Engineer: The target is phosphoribosylpyrophosphate synthetase from Bacteroidota, possibly just one domain of it: MAQTTPIPQMKTLNACLDKMIEQGYTENFKAENGGLQSLDSNKVYSPRDIKVVNFYRFEGISNPDDNSILYVIETSDGKKGTLIDAYGAYADPAVAKLIVDIDEIQKQEHFSEKH

The starting nanobody, numbered sequentially along its chain, is: QVQLVESGGGLVQAGGSLRLSCAVSGRTSRTRAMGWFRQAPGKEREFVATIRWGSGDTLYADSVKGRFTISRDTAKNMVFLQMNSLKIEDTALYYCAVASFWNPRLGVRPVFYSYWGQGTQVTVSS

Analyst: The structures, and every verdict on whether a mutation helps binding, come from computation rather than measurement.

Engineer: What happens with phenylalanine 101 to leucine plus arginine 105 to serine, both in the binder's CDR3?

Analyst: The variant is predicted to bind far worse. In the parent sequence, Phe101 rests on the target's Leu13, Leu17 and Ile84, while Arg105 forms a salt bridge with target Asp92. Leucine offers less hydrophobic surface and serine has no charge, so either could be responsible. No reliable bound arrangement emerges.

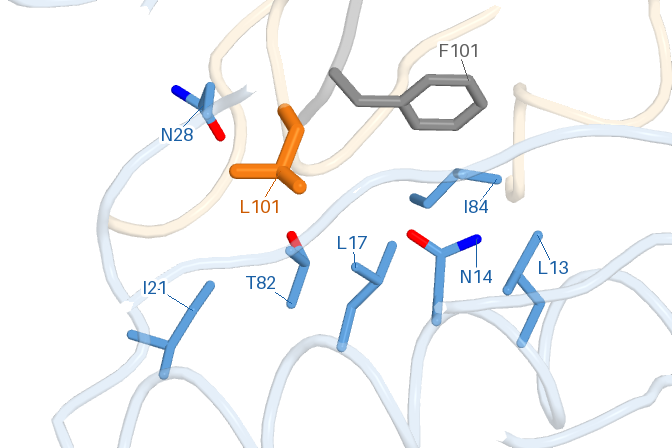
Phenylalanine 101 to leucine near target Leu13, Leu17 and Ile84, with the old side chain gray, the new one orange and target residues blue. Here and below, any dashes link polar atoms that lie close in one sampled model; the text follows the consensus of the predictions, so the two can differ.

Engineer: And methionine 34 to alanine, in CDR1?

Analyst: That is predicted to destabilize the complex severely. The binder's Met34 makes no lasting contact with the target, so contacts don't explain why the variant's placement becomes uncertain.

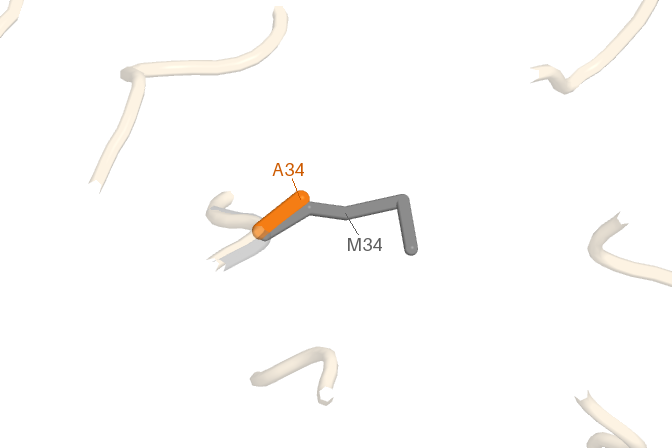
Methionine 34 to alanine, overlaid on the parent's pose, with no target residue close enough to draw.

Engineer: What about arginine 52 to leucine in CDR2, with serine 100 to asparagine, arginine 105 to lysine and tyrosine 113 to phenylalanine in CDR3?

Analyst: Predicted binding is much worse, with no dependable pose. The parent's Arg52 hydrogen-bonds to the backbone of target Leu39, which a leucine side chain cannot do. Lysine keeps the charge of Arg105, but may not bridge target Asp92 and the Tyr90 backbone as arginine does. The binder's Ser100 touches target Leu17, and its Tyr113 only grazes Asn14. No single mutation can be blamed.

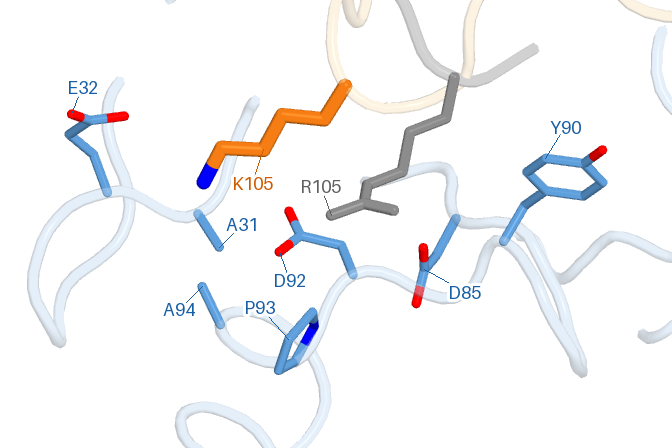
Arginine 105 to lysine, near target Asp85, Tyr90 and Asp92.

Engineer: How does arginine 30 to asparagine fare by itself?

Analyst: It is predicted to bind far worse. The parent's Arg30, in CDR1, lies against Ile21 on a target helix. Asparagine is shorter, but the variant can't be placed with confidence, and that modest contact hardly explains so large a drop.

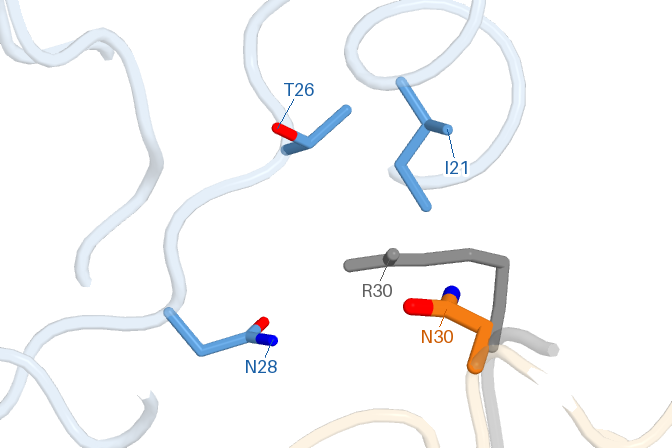
Arginine 30 to asparagine, beside target Ile21, Thr26 and Asn28.

Engineer: And arginine 30 to glycine?

Analyst: This too is predicted to destabilize the complex greatly. Glycine leaves no side chain to meet target Ile21 and makes the backbone more flexible. Either might matter, though the binding mode is too uncertain to tell.

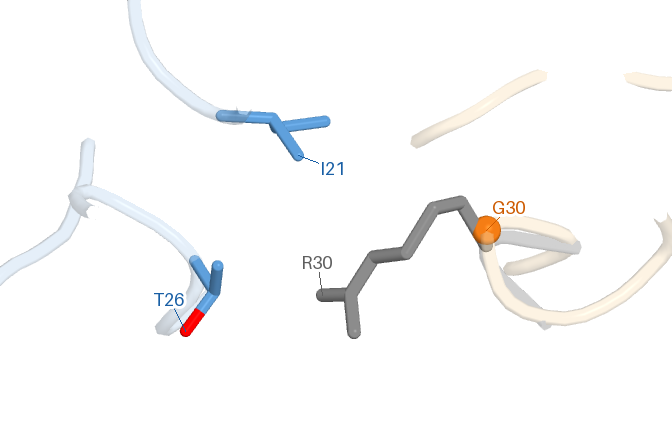
Arginine 30 to glycine, overlaid on the parent's pose near target Ile21 and Thr26.

Engineer: Suppose arginine 30 to asparagine comes with arginine 32 to leucine, phenylalanine 112 to glutamate and tyrosine 113 to tryptophan?

Analyst: The combination is predicted to bind much worse, and its docking is unresolved. The parent's Arg32 pairs with target Asp40 and hydrogen-bonds to the Thr26 backbone, neither of which leucine's side chain can do. Its Phe112 sits against target Leu13, Asp66 and Ser68, where glutamate would bring like charges together. Both are plausible costs, but the mutation at 30 already does badly alone.

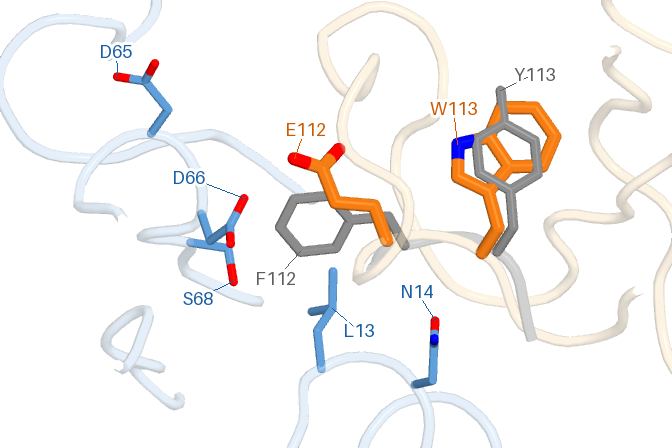
Phenylalanine 112 to glutamate and tyrosine 113 to tryptophan, overlaid on the parent's pose near target Leu13, Asn14 and Asp66.

Engineer: What does phenylalanine 101 to glutamate do?

Analyst: It is predicted to destabilize the complex sharply. No convincing pose remains, probably because a charge replaces the ring covering target Leu13, Leu17 and Ile84. Burying a carboxylate among those hydrocarbon side chains would strip away its water with little in return.

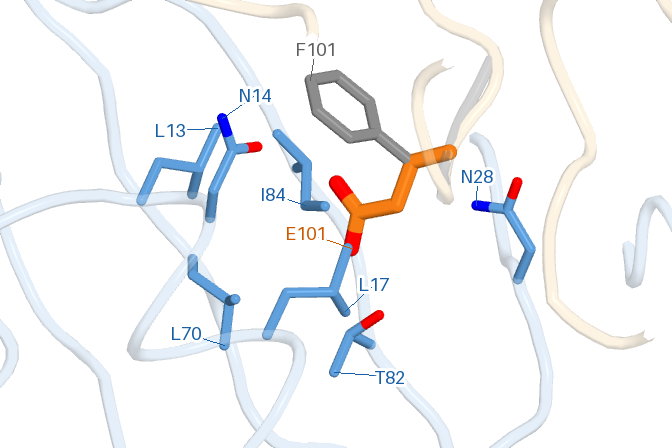
Phenylalanine 101 to glutamate, overlaid on the parent's pose near target Leu13, Leu17 and Ile84.

Engineer: And arginine 105 to leucine?

Analyst: That variant is predicted to bind far worse, with no clear position on the target. Leucine can supply neither the salt bridge to target Asp92 nor the side-chain hydrogen bond to the Tyr90 backbone. As the only mutation here, it suggests this target loop needs a charged hydrogen-bond donor.

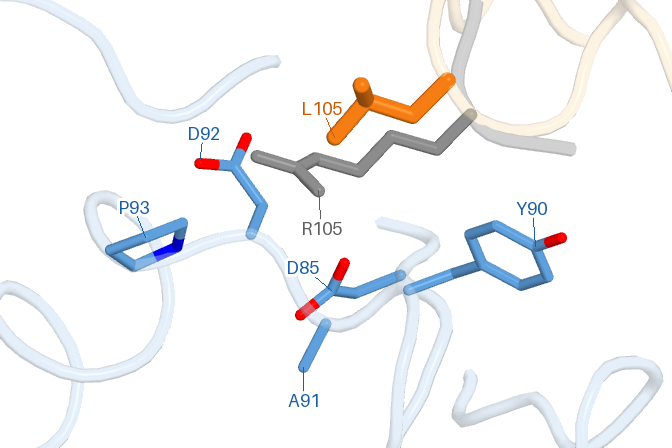
Arginine 105 to leucine, near target Tyr90, Ala91 and Asp92.

Engineer: How about arginine 109 to tyrosine, also in CDR3?

Analyst: A large destabilization is predicted. The parent's Arg109 leans on target Asp65 and forms a salt bridge with Asp66. A neutral, rigid ring probably suits this acidic spot less than a flexible cation, although the variant gives no trustworthy geometry to check.

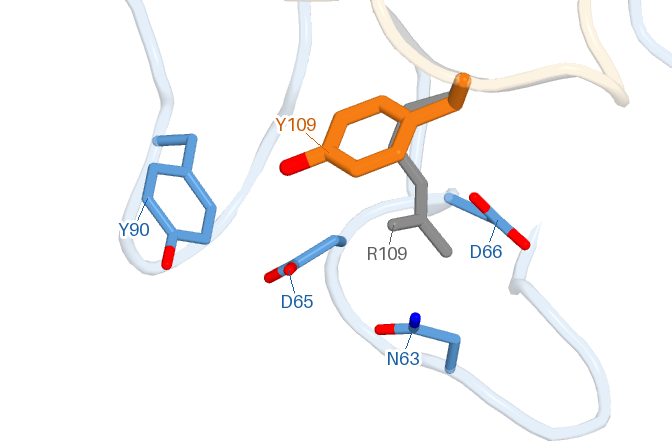
Arginine 109 to tyrosine, overlaid on the parent's pose near target Asp65 and Asp66.

Engineer: What about valine 111 to leucine?

Analyst: It is predicted to bind much worse. The parent's Val111 touches target Asp66 and hydrogen-bonds through its backbone to Asn14. Leucine has the same backbone, so its longer, differently branched side chain may disturb the fit of CDR3. That is a guess, since the pose is uncertain.

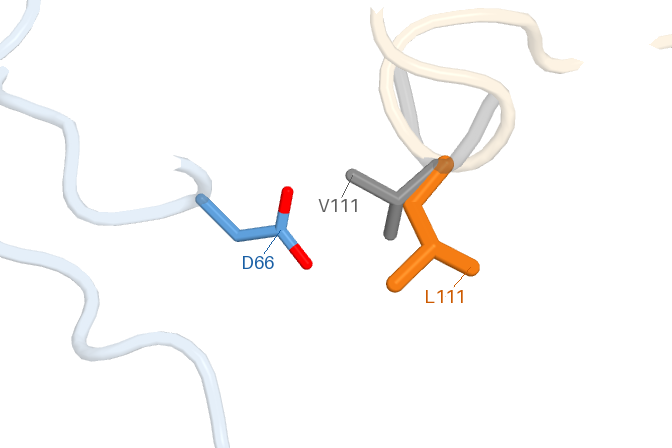
Valine 111 to leucine, overlaid on the parent's pose beside target Asp66.

Engineer: And asparagine 103 to arginine with arginine 109 to asparagine?

Analyst: The swap is predicted to destabilize the complex heavily, leaving no well-defined binding mode. The parent's Asn103 hydrogen-bonds to the backbone of target Ile84, where arginine may be too long. Asparagine at 109 also removes the charge facing target Asp65 and Asp66. The two effects can't be separated.

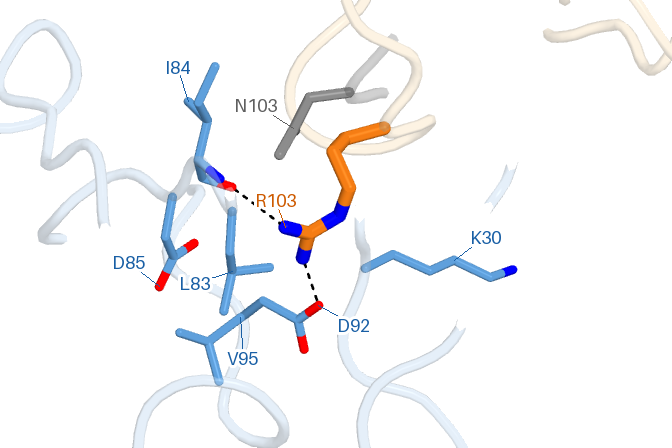
Asparagine 103 to arginine, near target Ile84, Asp85 and Asp92.

Engineer: What happens with phenylalanine 101 to tyrosine?

Analyst: It is predicted to bind better and becomes the parent sequence. The ring stays on target Ile84 but trades Leu13 and Leu17 for Asn28 and Leu83, and the residue now hydrogen-bonds to the backbones of Phe29 and Ile84. Keeping an aromatic ring while adding a hydroxyl plausibly explains the gain. Elsewhere, the binder's Arg105 gains a hydrogen bond to the target's Ala91 backbone and Ser114 gains one to Asn14, while Asn103 loses its bond to Ile84.

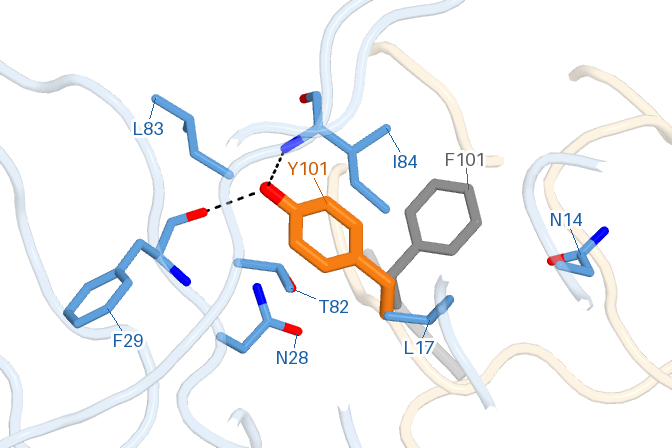
Phenylalanine 101 to tyrosine, near target Asn28, Phe29, Leu83 and Ile84.

Engineer: From there, what about serine 100 to asparagine, tyrosine 101 to tryptophan, phenylalanine 112 to tryptophan and serine 114 to threonine?

Analyst: This variant is predicted to bind far worse, and no credible pose is found. The parent's Tyr101 and Phe112 both touch target Ile84, so two larger rings may crowd each other. The serines facing target Leu17 and Asn14 grow as well, which leaves the cause open.

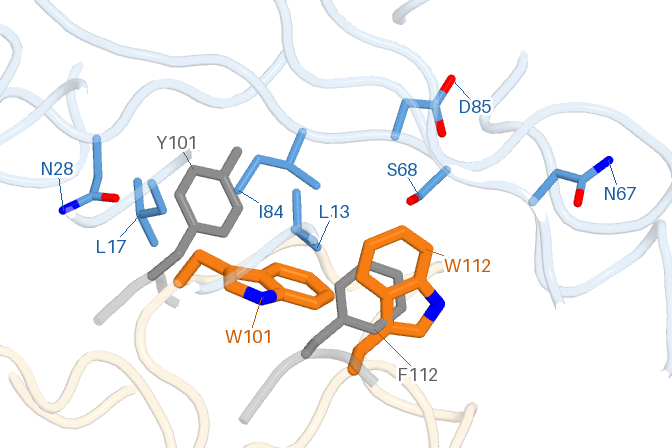
Tyrosine 101 to tryptophan and phenylalanine 112 to tryptophan, near target Leu13, Asn28, Ser68 and Ile84.

Engineer: And tryptophan 102 to leucine, arginine 105 to valine, leucine 106 to aspartate and serine 114 to histidine?

Analyst: Together they are predicted to destabilize the complex greatly, with the binder's position left in doubt. Valine forfeits the salt bridge to target Asp92, and aspartate puts a charge where Leu106 meets target Ile84. The parent's Trp102 bonds through its backbone to target Asn28, and Ser114 bonds to Asn14; reshaping either could add to the loss.

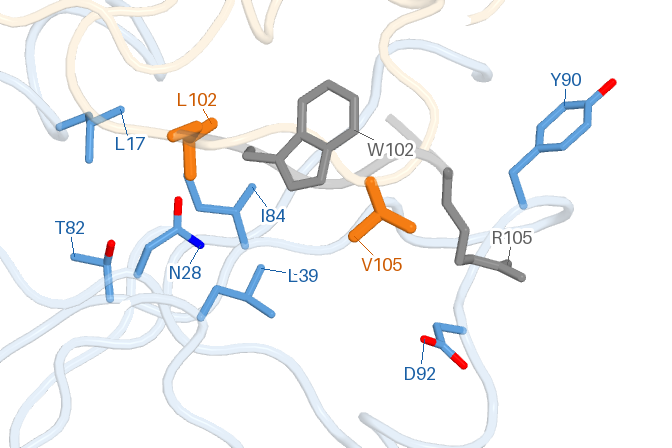
Arginine 105 to valine and tryptophan 102 to leucine, overlaid on the parent's pose near target Asn28, Leu39, Tyr90 and Asp92.

Engineer: What about serine 100 to arginine with serine 114 to lysine?

Analyst: The pair is predicted to stabilize the complex, and both are carried forward. Each new side chain forms a salt bridge with Asp18 on the target's helix, which neither serine contacted. Arg100 also reaches target Ile21 and hydrogen-bonds to the Asn14 backbone, while Lys114 stays against Asn14. Long cations seem to suit this acidic site, though neither is tested alone. The gain comes even though the binder's Arg109 loses its salt bridge to Asp66.

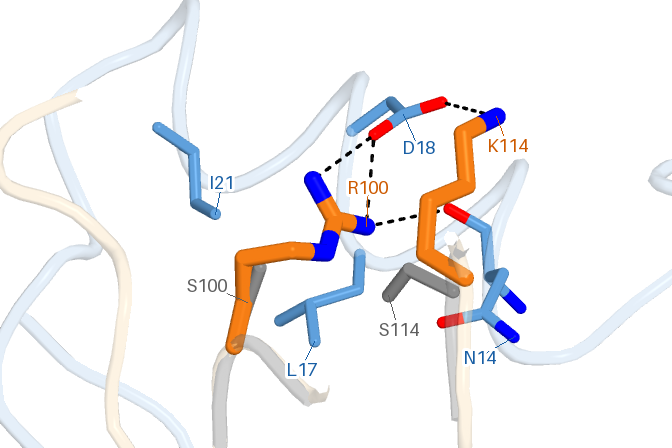
Serine 100 to arginine and serine 114 to lysine, beside target Asn14, Leu17, Asp18 and Ile21.

Engineer: How does that parent respond to arginine 30 to asparagine, threonine 31 to isoleucine, methionine 34 to alanine and tyrosine 101 to phenylalanine?

Analyst: The variant is predicted to bind better, making it the new parent sequence. Asn30 touches target Ile21, whereas Arg30 had shifted to Thr26. Phe101 gives up tyrosine's hydrogen bonds and returns to target Leu13 and Leu17, and Arg100 now also lies on Leu17. The binder's Ile31 and Ala34 make no steady target contact.

The mutations at 30 and 34 each did badly alone in the starting sequence, so their effects appear to depend on context. The contacts don't show why, or which of the four helps.

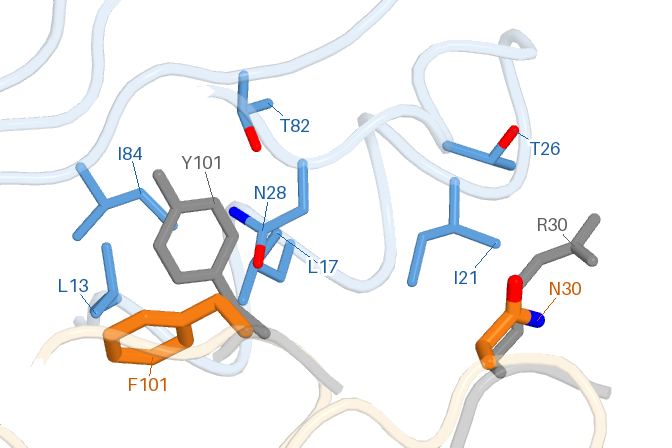
Tyrosine 101 to phenylalanine and arginine 30 to asparagine, near target Leu13, Leu17, Ile21, Thr26 and Ile84.

Engineer: And arginine 52 to leucine with phenylalanine 112 to leucine?

Analyst: That is predicted to bind worse, so the parent sequence stays. Leu52 loses arginine's hydrogen bond and packing with target Leu39. Leu112 makes a backbone hydrogen bond to target Asn14 but lacks the ring's contacts with Leu13, Asp66 and Ser68. Both shorter side chains seem to leave target surface uncovered, and either could account for the decline.

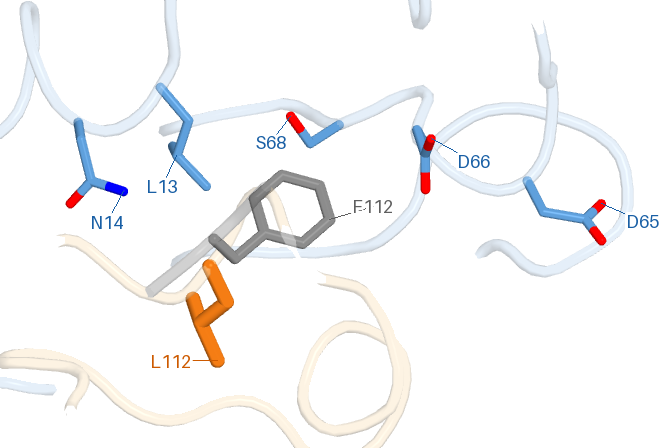
Phenylalanine 112 to leucine, near target Leu13, Asn14, Asp66 and Ser68.

Engineer: Which design comes out best overall?

Analyst: The one carrying Asn30, Ile31, Ala34, Arg100 and Lys114, with Phe101 restored. It is predicted to bind far better than the starting nanobody, with a confidently modelled interface: QVQLVESGGGLVQAGGSLRLSCAVSGRTSNIRAAGWFRQAPGKEREFVATIRWGSGDTLYADSVKGRFTISRDTAKNMVFLQMNSLKIEDTALYYCAVARFWNPRLGVRPVFYKYWGQGTQVTVSS

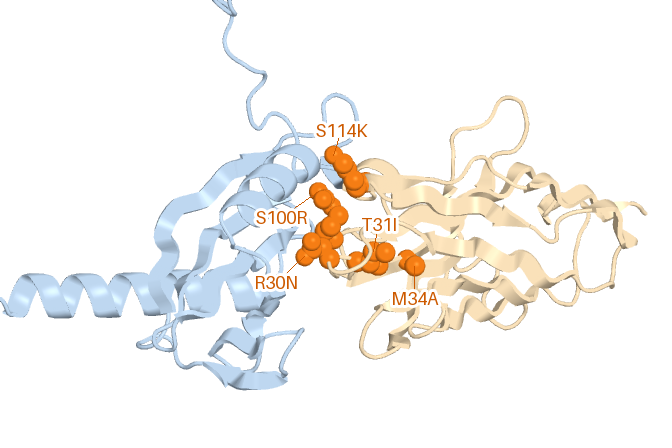
The whole final complex, with the target pale blue, the binder pale orange and side chains that differ from the start as orange spheres.

Engineer: So what does this target want from a binder?

Analyst: The predictions favor an aromatic center surrounded by positive charges, mostly on CDR3. Binder position 101 suits phenylalanine or tyrosine against the hydrophobic patch around target Ile84, with Phe112 covering Leu13 and Leu106 near Asp85 and Ala86. Around them, the binder's Arg100 and Lys114 meet target Asp18, Arg105 meets Asp92, Arg109 meets Asp66 and Arg32 meets Asp40. Its Arg52, Trp102, Asn103 and Val111 add hydrogen bonds, though only the valine is varied alone.

The predictions argue against putting acidic residues at 101, 106 or 112, removing the charge at 105 or 109, enlarging Val111, or installing tryptophan at both 101 and 112. Several of those warnings rest on combined mutations, and positions 30 and 34 show that a mutation disfavored in one sequence can be accommodated in another.